The target was the UspA domain-containing protein from Clostridiales bacterium.

Target sequence: MNKILIPIDQSEHSMKSFEYADQLYEKYQSEITVLNVQKKVYDGDKPADEILKRAEEYFNRREIPVVLRAEKTNDIAEKILEISEKDGFDLIIMTSHGMNAGKRLRLGSVTNKVVYHVKTPILVVK

Starting nanobody (VHH) sequence: QVQLVESGGGLVQAEGSLRLSCLVSGDISGPYLLGWYRQAPGKQREFVARISKKGRTKYADSVRGRFTISKDNSKKTLYLQMGSLQPEDTAVYYCRLIFGLEYWGQGTQVTVSS

The two are predicted to dock like this:
Amino acid sequence: MNKILIPIDQSEHSMKSFEYADQLYEKYQSEITVLNVQKKVYDGDKPADEILKRAEEYFNRREIPVVLRAEKTNDIAEKILEISEKDGFDLIIMTSHGMNAGKRLRLGSVTNKVVYHVKTPILVVK
Amino acid sequence: QVQLVESGGGLVQAEGSLRLSCLVSGDISGPYLLGWYRQAPGKQREFVARISKKGRTKYADSVRGRFTISKDNSKKTLYLQMGSLQPEDTAVYYCRLIFGLEYWGQGTQVTVSS
Repeated sequence: MNKILIPIDQSEHSMKSFEYADQLYEKYQSEITVLNVQKKVYDGDKPADEILKRAEEYFNRREIPVVLRAEKTNDIAEKILEISEKDGFDLIIMTSHGMNAGKRLRLGSVTNKVVYHVKTPILVVK
Repeated sequence: QVQLVESGGGLVQAEGSLRLSCLVSGDISGPYLLGWYRQAPGKQREFVARISKKGRTKYADSVRGRFTISKDNSKKTLYLQMGSLQPEDTAVYYCRLIFGLEYWGQGTQVTVSS
């Protein structure tokens, strides 16, 4: 386990992804990249540096080196797939949108598209 | 601004040794990984070795036991001691730093002749 990609959005679900990456780093000394991808045309989300700040704070407190990366694109899932293949990532860790008891688990739209097309091993966390 | 400058590459006979150096300039006051990658002609760049700020090391299987990564914090220098060199070790060797961003050196050529 050499290189780990963690795509995140502005939601607070990302903490679980960081915890898994923390455990993998402790065992394998993996290179960790946290990636925020936003749409070019509309930017209703928080600025990427604000979103990535949470990752920076988590990994700095844990004394784990991290790459913080921001991208803007017309297709978020496609950019994640492109980066994972082009930069040689061994694992993608993404969150899912879990549902309450009695309902089916549903993946978020970006996660679902990535899972459908990804060639890189992927861990979807709840 | 962080910069990485490699040196120590050259031509060496099989079974020989070389020591690569990478001078790290700039202020690195947080957690980091320093390491070496290499790229042979017609191949993708591949991981060789890395060392954390605390001194934990990792090696590619192809170099384990033959190469030793180390650093000298006072000289801000990363080293790669390469022993038992073989022709397949011929490549451009790149210094790499992870510290918020990815940083790469310009590379130094290592050529191992039979």

All structures and effects reported here were computed from predictions of the interface, not measured.

In round 1, with S52->H/F99->L, the binder was predicted to grip the target about as well as before. Binder H52 hydrogen-bonded to target Y25 and packed against Y25, Q29 and P65, but binder R56 lost its bond to the target E26 backbone, perhaps offsetting the gain. L99, like the phenylalanine, only grazed target V66. The starting design remained the incumbent.

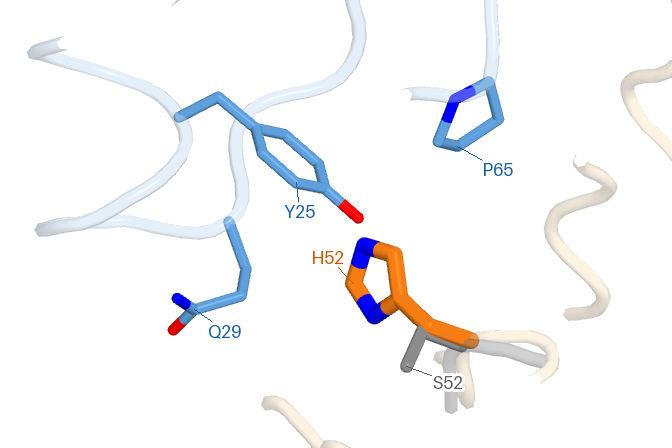
S52->H beside target Y25, Q29 and P65, with the old side chain gray, the new one orange and target residues blue. In every panel, a dashed line is a polar contact in that particular model; the discussion ignores those that don't recur across predictions.

In round 2, T57->I/F99->N/L101->K likely made the nanobody a tighter binder, as modelled, and gave a new incumbent. Position 57 had no stable target contact, while 99 and 101 stayed at the fringe of target V66 to L68. Polar side chains may suit that rim, but the contacts did not explain the gain.

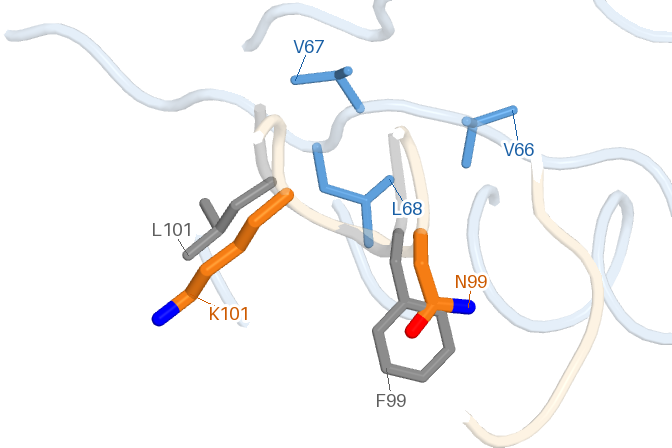
L101->K and F99->N near target V66, V67 and L68.

For predicted binding, L33->Y/K58->R/I98->F in round 3 was strongly detrimental. The variant could not be placed reliably on the target. Binder L33 had rested on target Y25, E31 and P65, and binder I98 on target E31 and P65 to V67, so two aromatic rings may have crowded this shared patch.

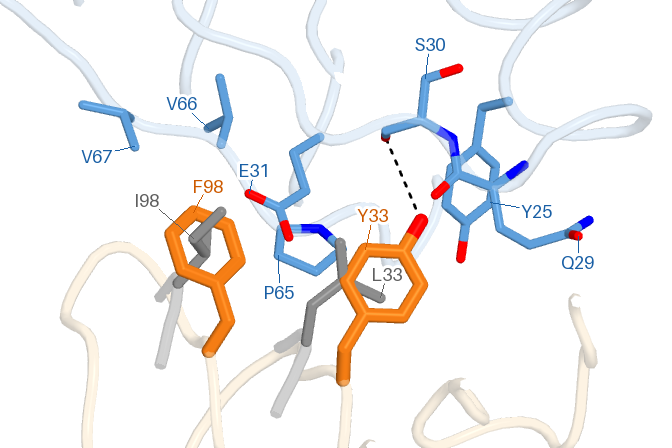
L33->Y and I98->F with target Y25, E31 and P65 to V67.

Introduced into the incumbent in round 4, G30->S/N99->Y/K101->L produced a large loss in computed binding. Neither S30 nor Y99 engaged the target steadily, and L101 only brushed target V67 and L68. Binder L33 slipped off target Y25, but these small differences hardly accounted for the loss.

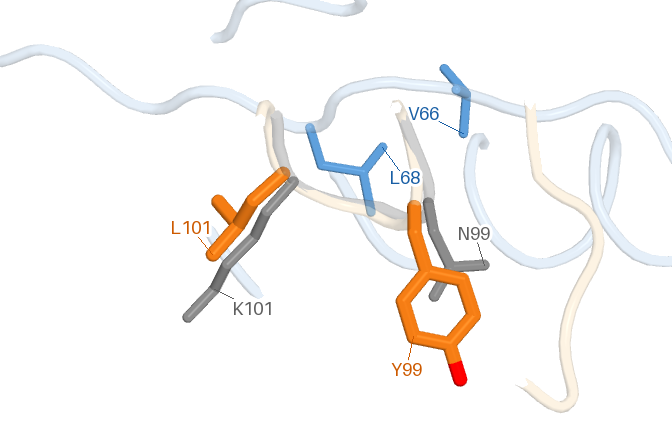
K101->L and N99->Y near target V66 and L68.

The R56->E/R96->K/I98->W variant of round 5 was expected to bind far worse. E56 lacked the arginine's hydrogen bonds to target Q29 and the E26 backbone, although K96 kept the salt bridge to target E31. W98 traded target V66 for I32, and binder G100 lost its backbone bond to target L68, suggesting a disturbed CDR3.

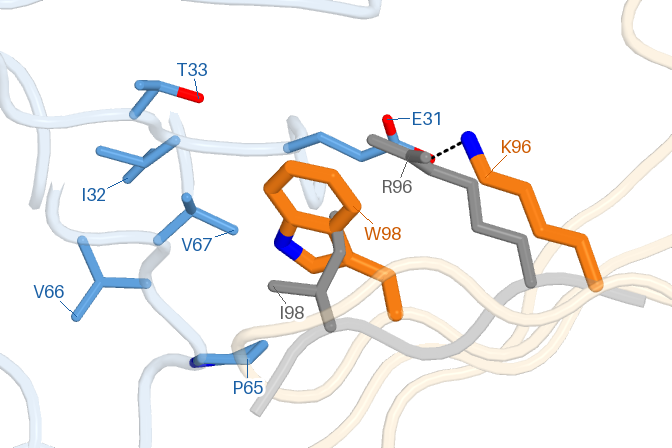
I98->W and R96->K with target E31, I32 and P65 to V67.

With P31->Q/I98->G in round 6, the modelled grip was far weaker, and no dependable binding arrangement emerged. Binder P31 had covered target E63, I64 and P65, next to the patch under binder I98. Replacing both nonpolar side chains plausibly removed too much packing.

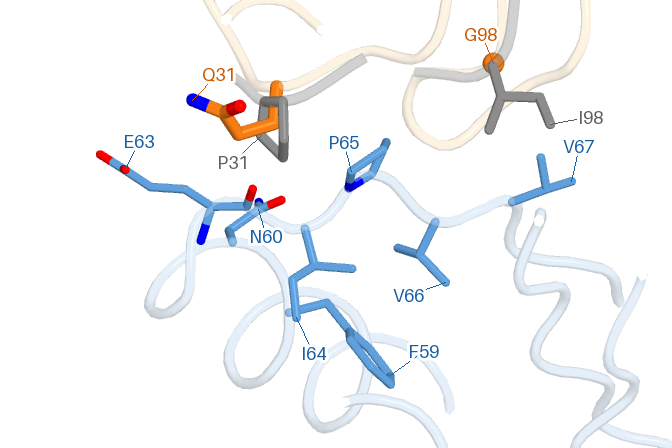
P31->Q and I98->G with target N60 and E63 to V67.

In round 7, P31->M/L33->N made the nanobody a much looser binder in the prediction. Of the proline's partners, M31 kept only target E63, while N33 held target P65 but released Y25 and E31. Thinner nonpolar coverage of the target loop was a likely cause.

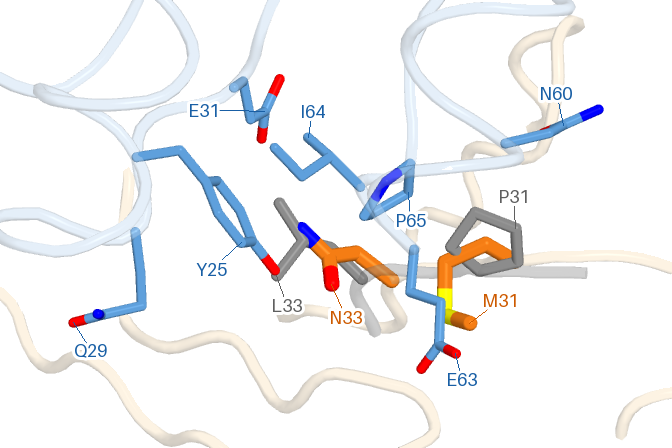
P31->M and L33->N with target Y25, E31 and E63 to P65.

As far as computed binding went, Y32->L/L33->R in round 8 was very harmful. Position 32 remained marginal. R33 hydrogen-bonded to the target Q29 backbone but gave up packing on target Y25 and E31, and binder F47 and R50 both lost target N2. A second arginine near R50 may have unsettled that region.

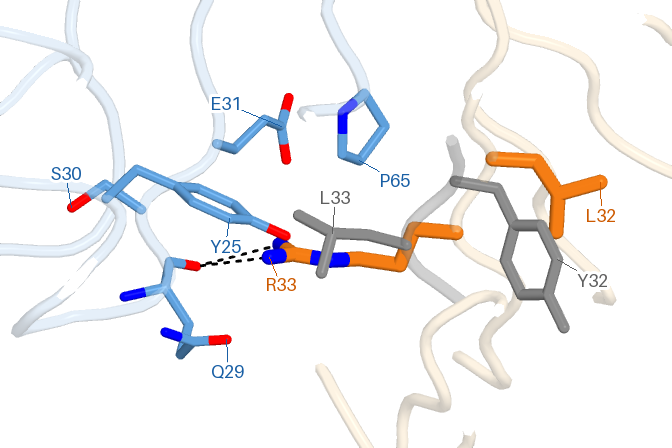
L33->R and Y32->L with target Y25, Q29, E31 and P65.

Placed in the incumbent in round 9, S52->T produced a predicted gain in binding and was kept. The serine had only skimmed target Y25, whereas threonine packed against target Q29, presumably helped by its extra methyl group. Binder K58 also settled onto target Y28, although binder L33 and K54 each lost some packing.

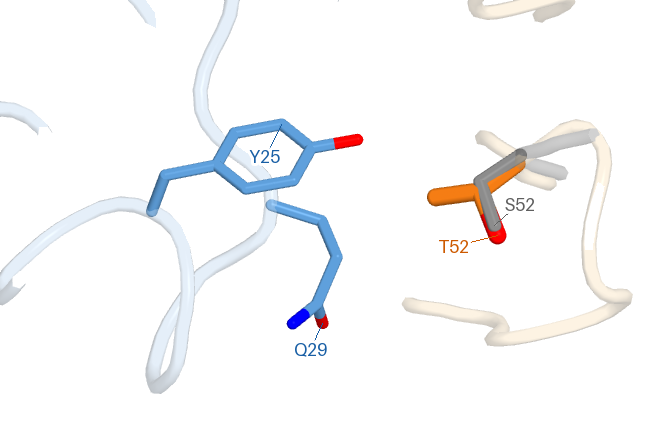
S52->T beside target Y25 and Q29.

The G55->D variant of round 10 was predicted to bind about equally and was not adopted. Neither residue made lasting contact with the target, so the added charge probably had little to act on.

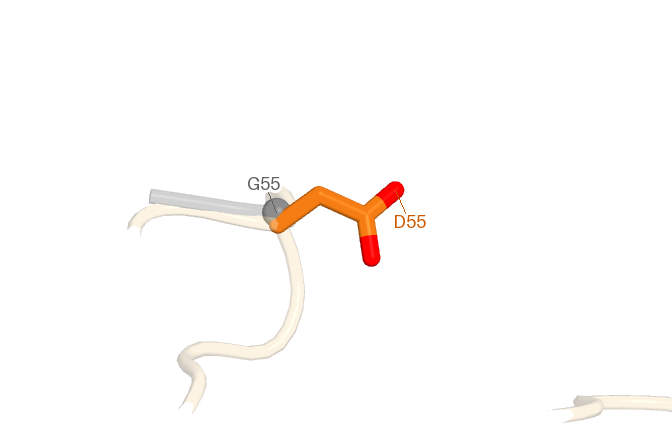
G55->D, with no target residue near enough to be drawn.

With I98->W in round 11, the binder was modelled to hold the target less well. Tryptophan retained target E31, P65 and V67 but lost V66, and the hydrogen bonds from binder Y37 to target E31 and binder R50 to target N2 disappeared. Despite new packing elsewhere, the bulky indole apparently fitted this site less well than isoleucine.

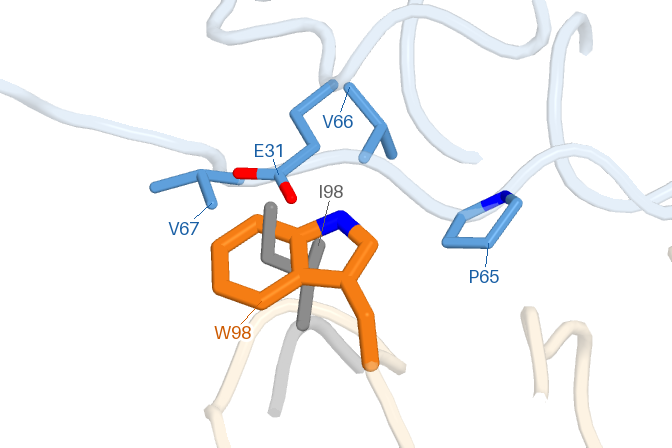
I98->W against target E31, P65, V66 and V67.

In round 12, L33->I/K54->R/K101->T was predicted to make a much looser binder than the incumbent. I33 still packed on target E31 and P65, R54 preserved the salt bridge to target E63, and T101 stayed peripheral. Apart from binder P31 leaving target N60, the contacts offered no explanation.

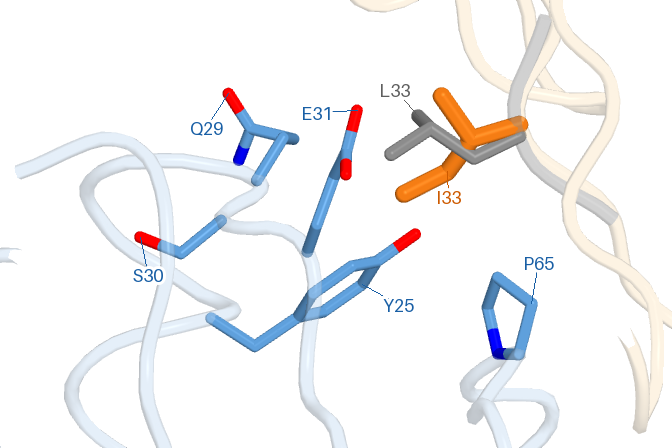
L33->I with target Y25, Q29, E31 and P65.

In terms of modelled binding, P31->G/K58->R/I98->L in round 13 was sharply detrimental. G31 scarcely reached the target loop, R58 lost the lysine's hold on target K27 and Y28, and L98 let go of target P65 and V66. The salt bridge from binder K54 to target E63 also broke, so the damage may have had several sources.

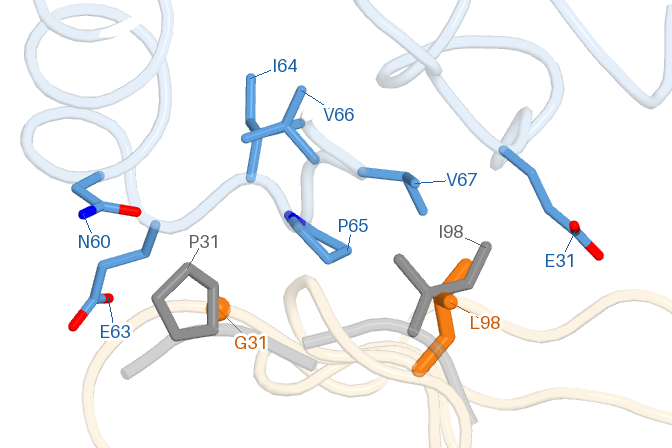
I98->L and P31->G with target E31, N60 and E63 to V67.

Introduced in round 14, P31->I/K58->R/I98->F caused a large drop in expected binding. I31 kept the proline's contacts, but R58 lacked the bond to the target K27 backbone and F98 missed target V66. Binder Y37 lost its bond to target E31, as with I98->W alone, again suggesting that a ring at 98 fitted poorly.

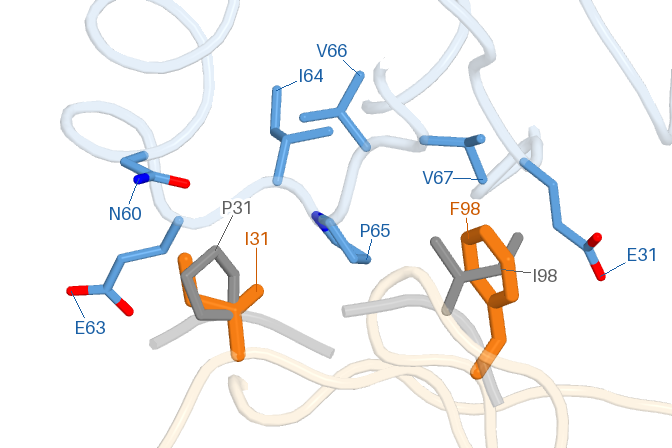
P31->I and I98->F with target E31, N60 and E63 to V67.

The R96->S variant of round 15 bound about equally in the prediction, and the incumbent stood. Serine gave up the salt bridge and packing with target E31 but also removed a positive charge near target K3. These effects may have cancelled, or the bridge may have contributed little.

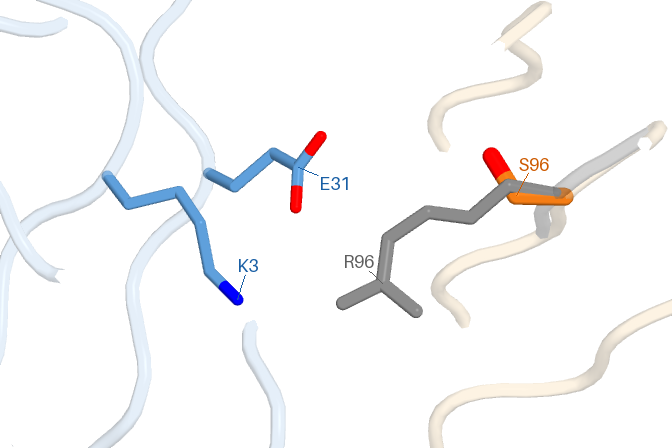
R96->S near target K3 and E31.

With P31->A/L33->I/R56->K in round 16, the computed grip was far worse. A31 no longer reached target N60, and K56 kept its packing on target Q29 without the bond to the E26 backbone. I33 matched the leucine's contacts, yet had also featured in the loss of round 12, so its branched shape remained a possible factor.

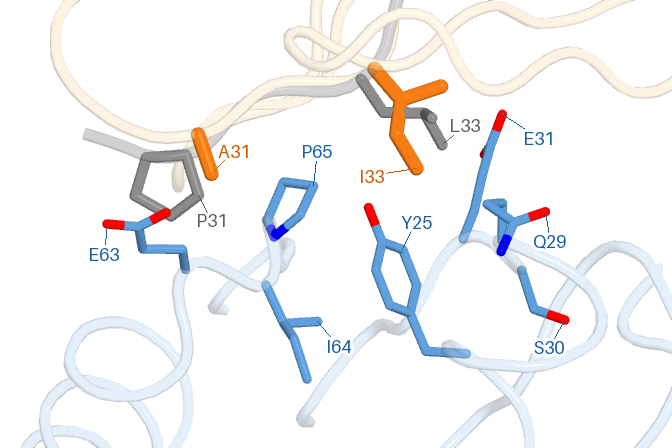
P31->A and L33->I with target Y25, E31 and E63 to P65.

In round 17, P31->N/R50->L/I98->F likely loosened binding greatly, according to the prediction. N31 hydrogen-bonded to target N60, but L50 could not replace the arginine's bonds to target N2 and the backbone of M1, Y28 and Q29. Once more, F98 missed target V66 and binder Y37 lost its bond to target E31.

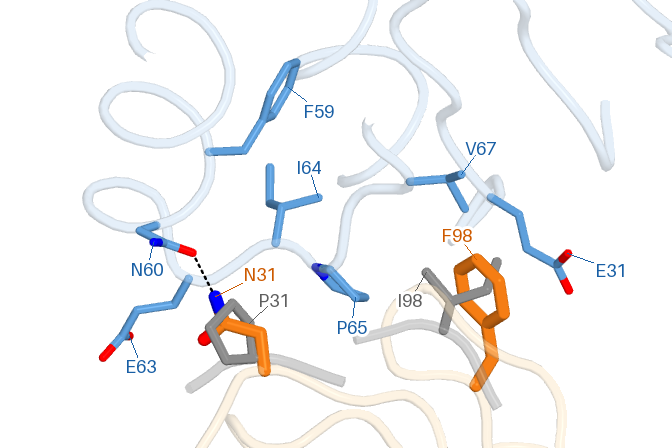
P31->N and I98->F with target E31, N60, E63 to P65 and V67.

For predicted binding, P31->F/L33->A in round 18 was beneficial, and the variant became the incumbent. F31 kept the packing on target N60 and E63 to P65 and added a backbone hydrogen bond to N60. A33 retained only target P65. Binder T52 moved from target Q29 to P65, and binder R56 gained a bond to target Q29, while binder R50 lost those to target N2 and Y28. The smaller residue at 33 may have let the ring at 31 settle, but neither change was tested alone.

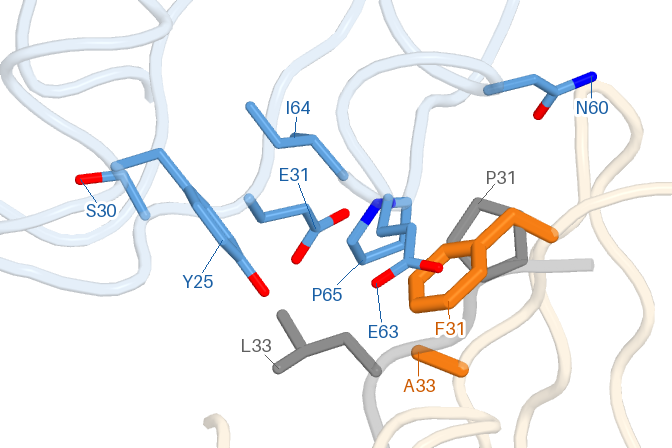
P31->F and L33->A with target E31, N60 and E63 to P65.

Introduced into that incumbent in round 19, R50->K/K58->A produced a large loss in modelled binding. K50 lost the hydrogen bond to the target Q29 backbone, and A58 those to target N2 and the Y28 backbone. Binder Y37 and K54 also lost their polar links to target E31 and E63, respectively, suggesting that the original pair helped position the wider interface.

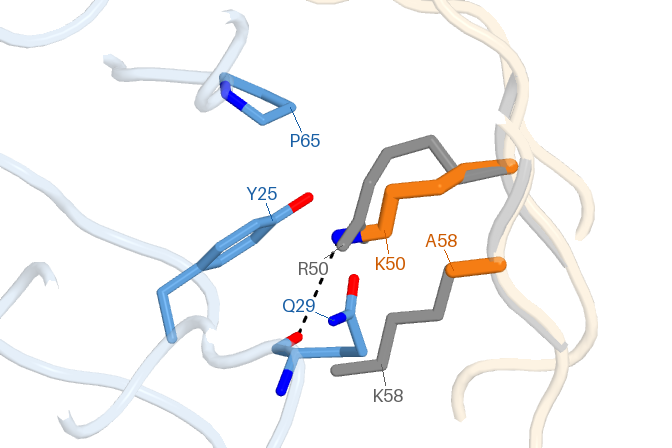
K58->A and R50->K with target Y25, Q29 and P65, the old binder laid onto the new pose.

The best design overall was that of round 18. It carried P31->F/L33->A/S52->T/T57->I/F99->N/L101->K and was predicted to bind far better than the start, with a confidently modelled interface.

Final sequence: QVQLVESGGGLVQAEGSLRLSCLVSGDISGFYALGWYRQAPGKQREFVARITKKGRIKYADSVRGRFTISKDNSKKTLYLQMGSLQPEDTAVYYCRLINGKEYWGQGTQVTVSS

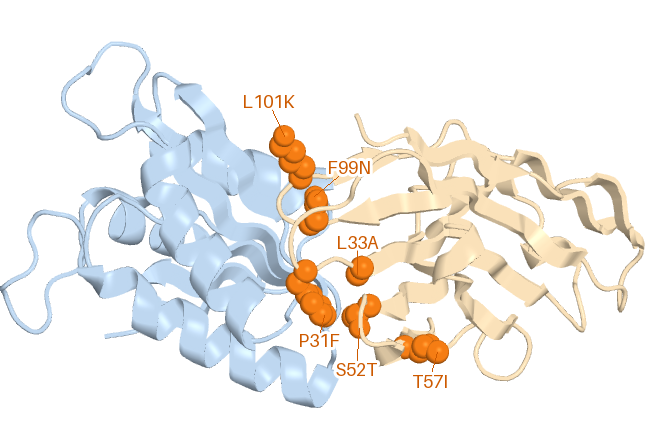
The final complex, with the target pale blue, the binder pale orange and side chains that differ from the start as orange spheres.

The predictions favored nonpolar coverage of the target from N60 to V67, centered on P65. Binder F31, paired with a small A33, covered one side, and binder I98 the other, where binder G100 paired with the backbone of target V66 and L68. Tryptophan at 98 weakened predicted binding by itself, and every combination that replaced the isoleucine fared far worse. The other replacements at 31 and 33 also appeared only in losing combinations, though none was isolated.

Around this patch, the predictions favored long, basic hydrogen-bond donors in CDR2: binder R50, R56 and K58 toward target N2 and E26 to Q29, and binder K54 toward target E63. Binder Y37 supplied a hydroxyl to target E31, and the small, branched threonine at 52 was the only change shown to help alone. Polar residues were accommodated at binder 99 and 101, while aspartate at 55 and serine at 96 made little difference. The results argued against aromatic bulk at 98, and against assuming that lysine and arginine, or leucine and isoleucine, were interchangeable on this surface.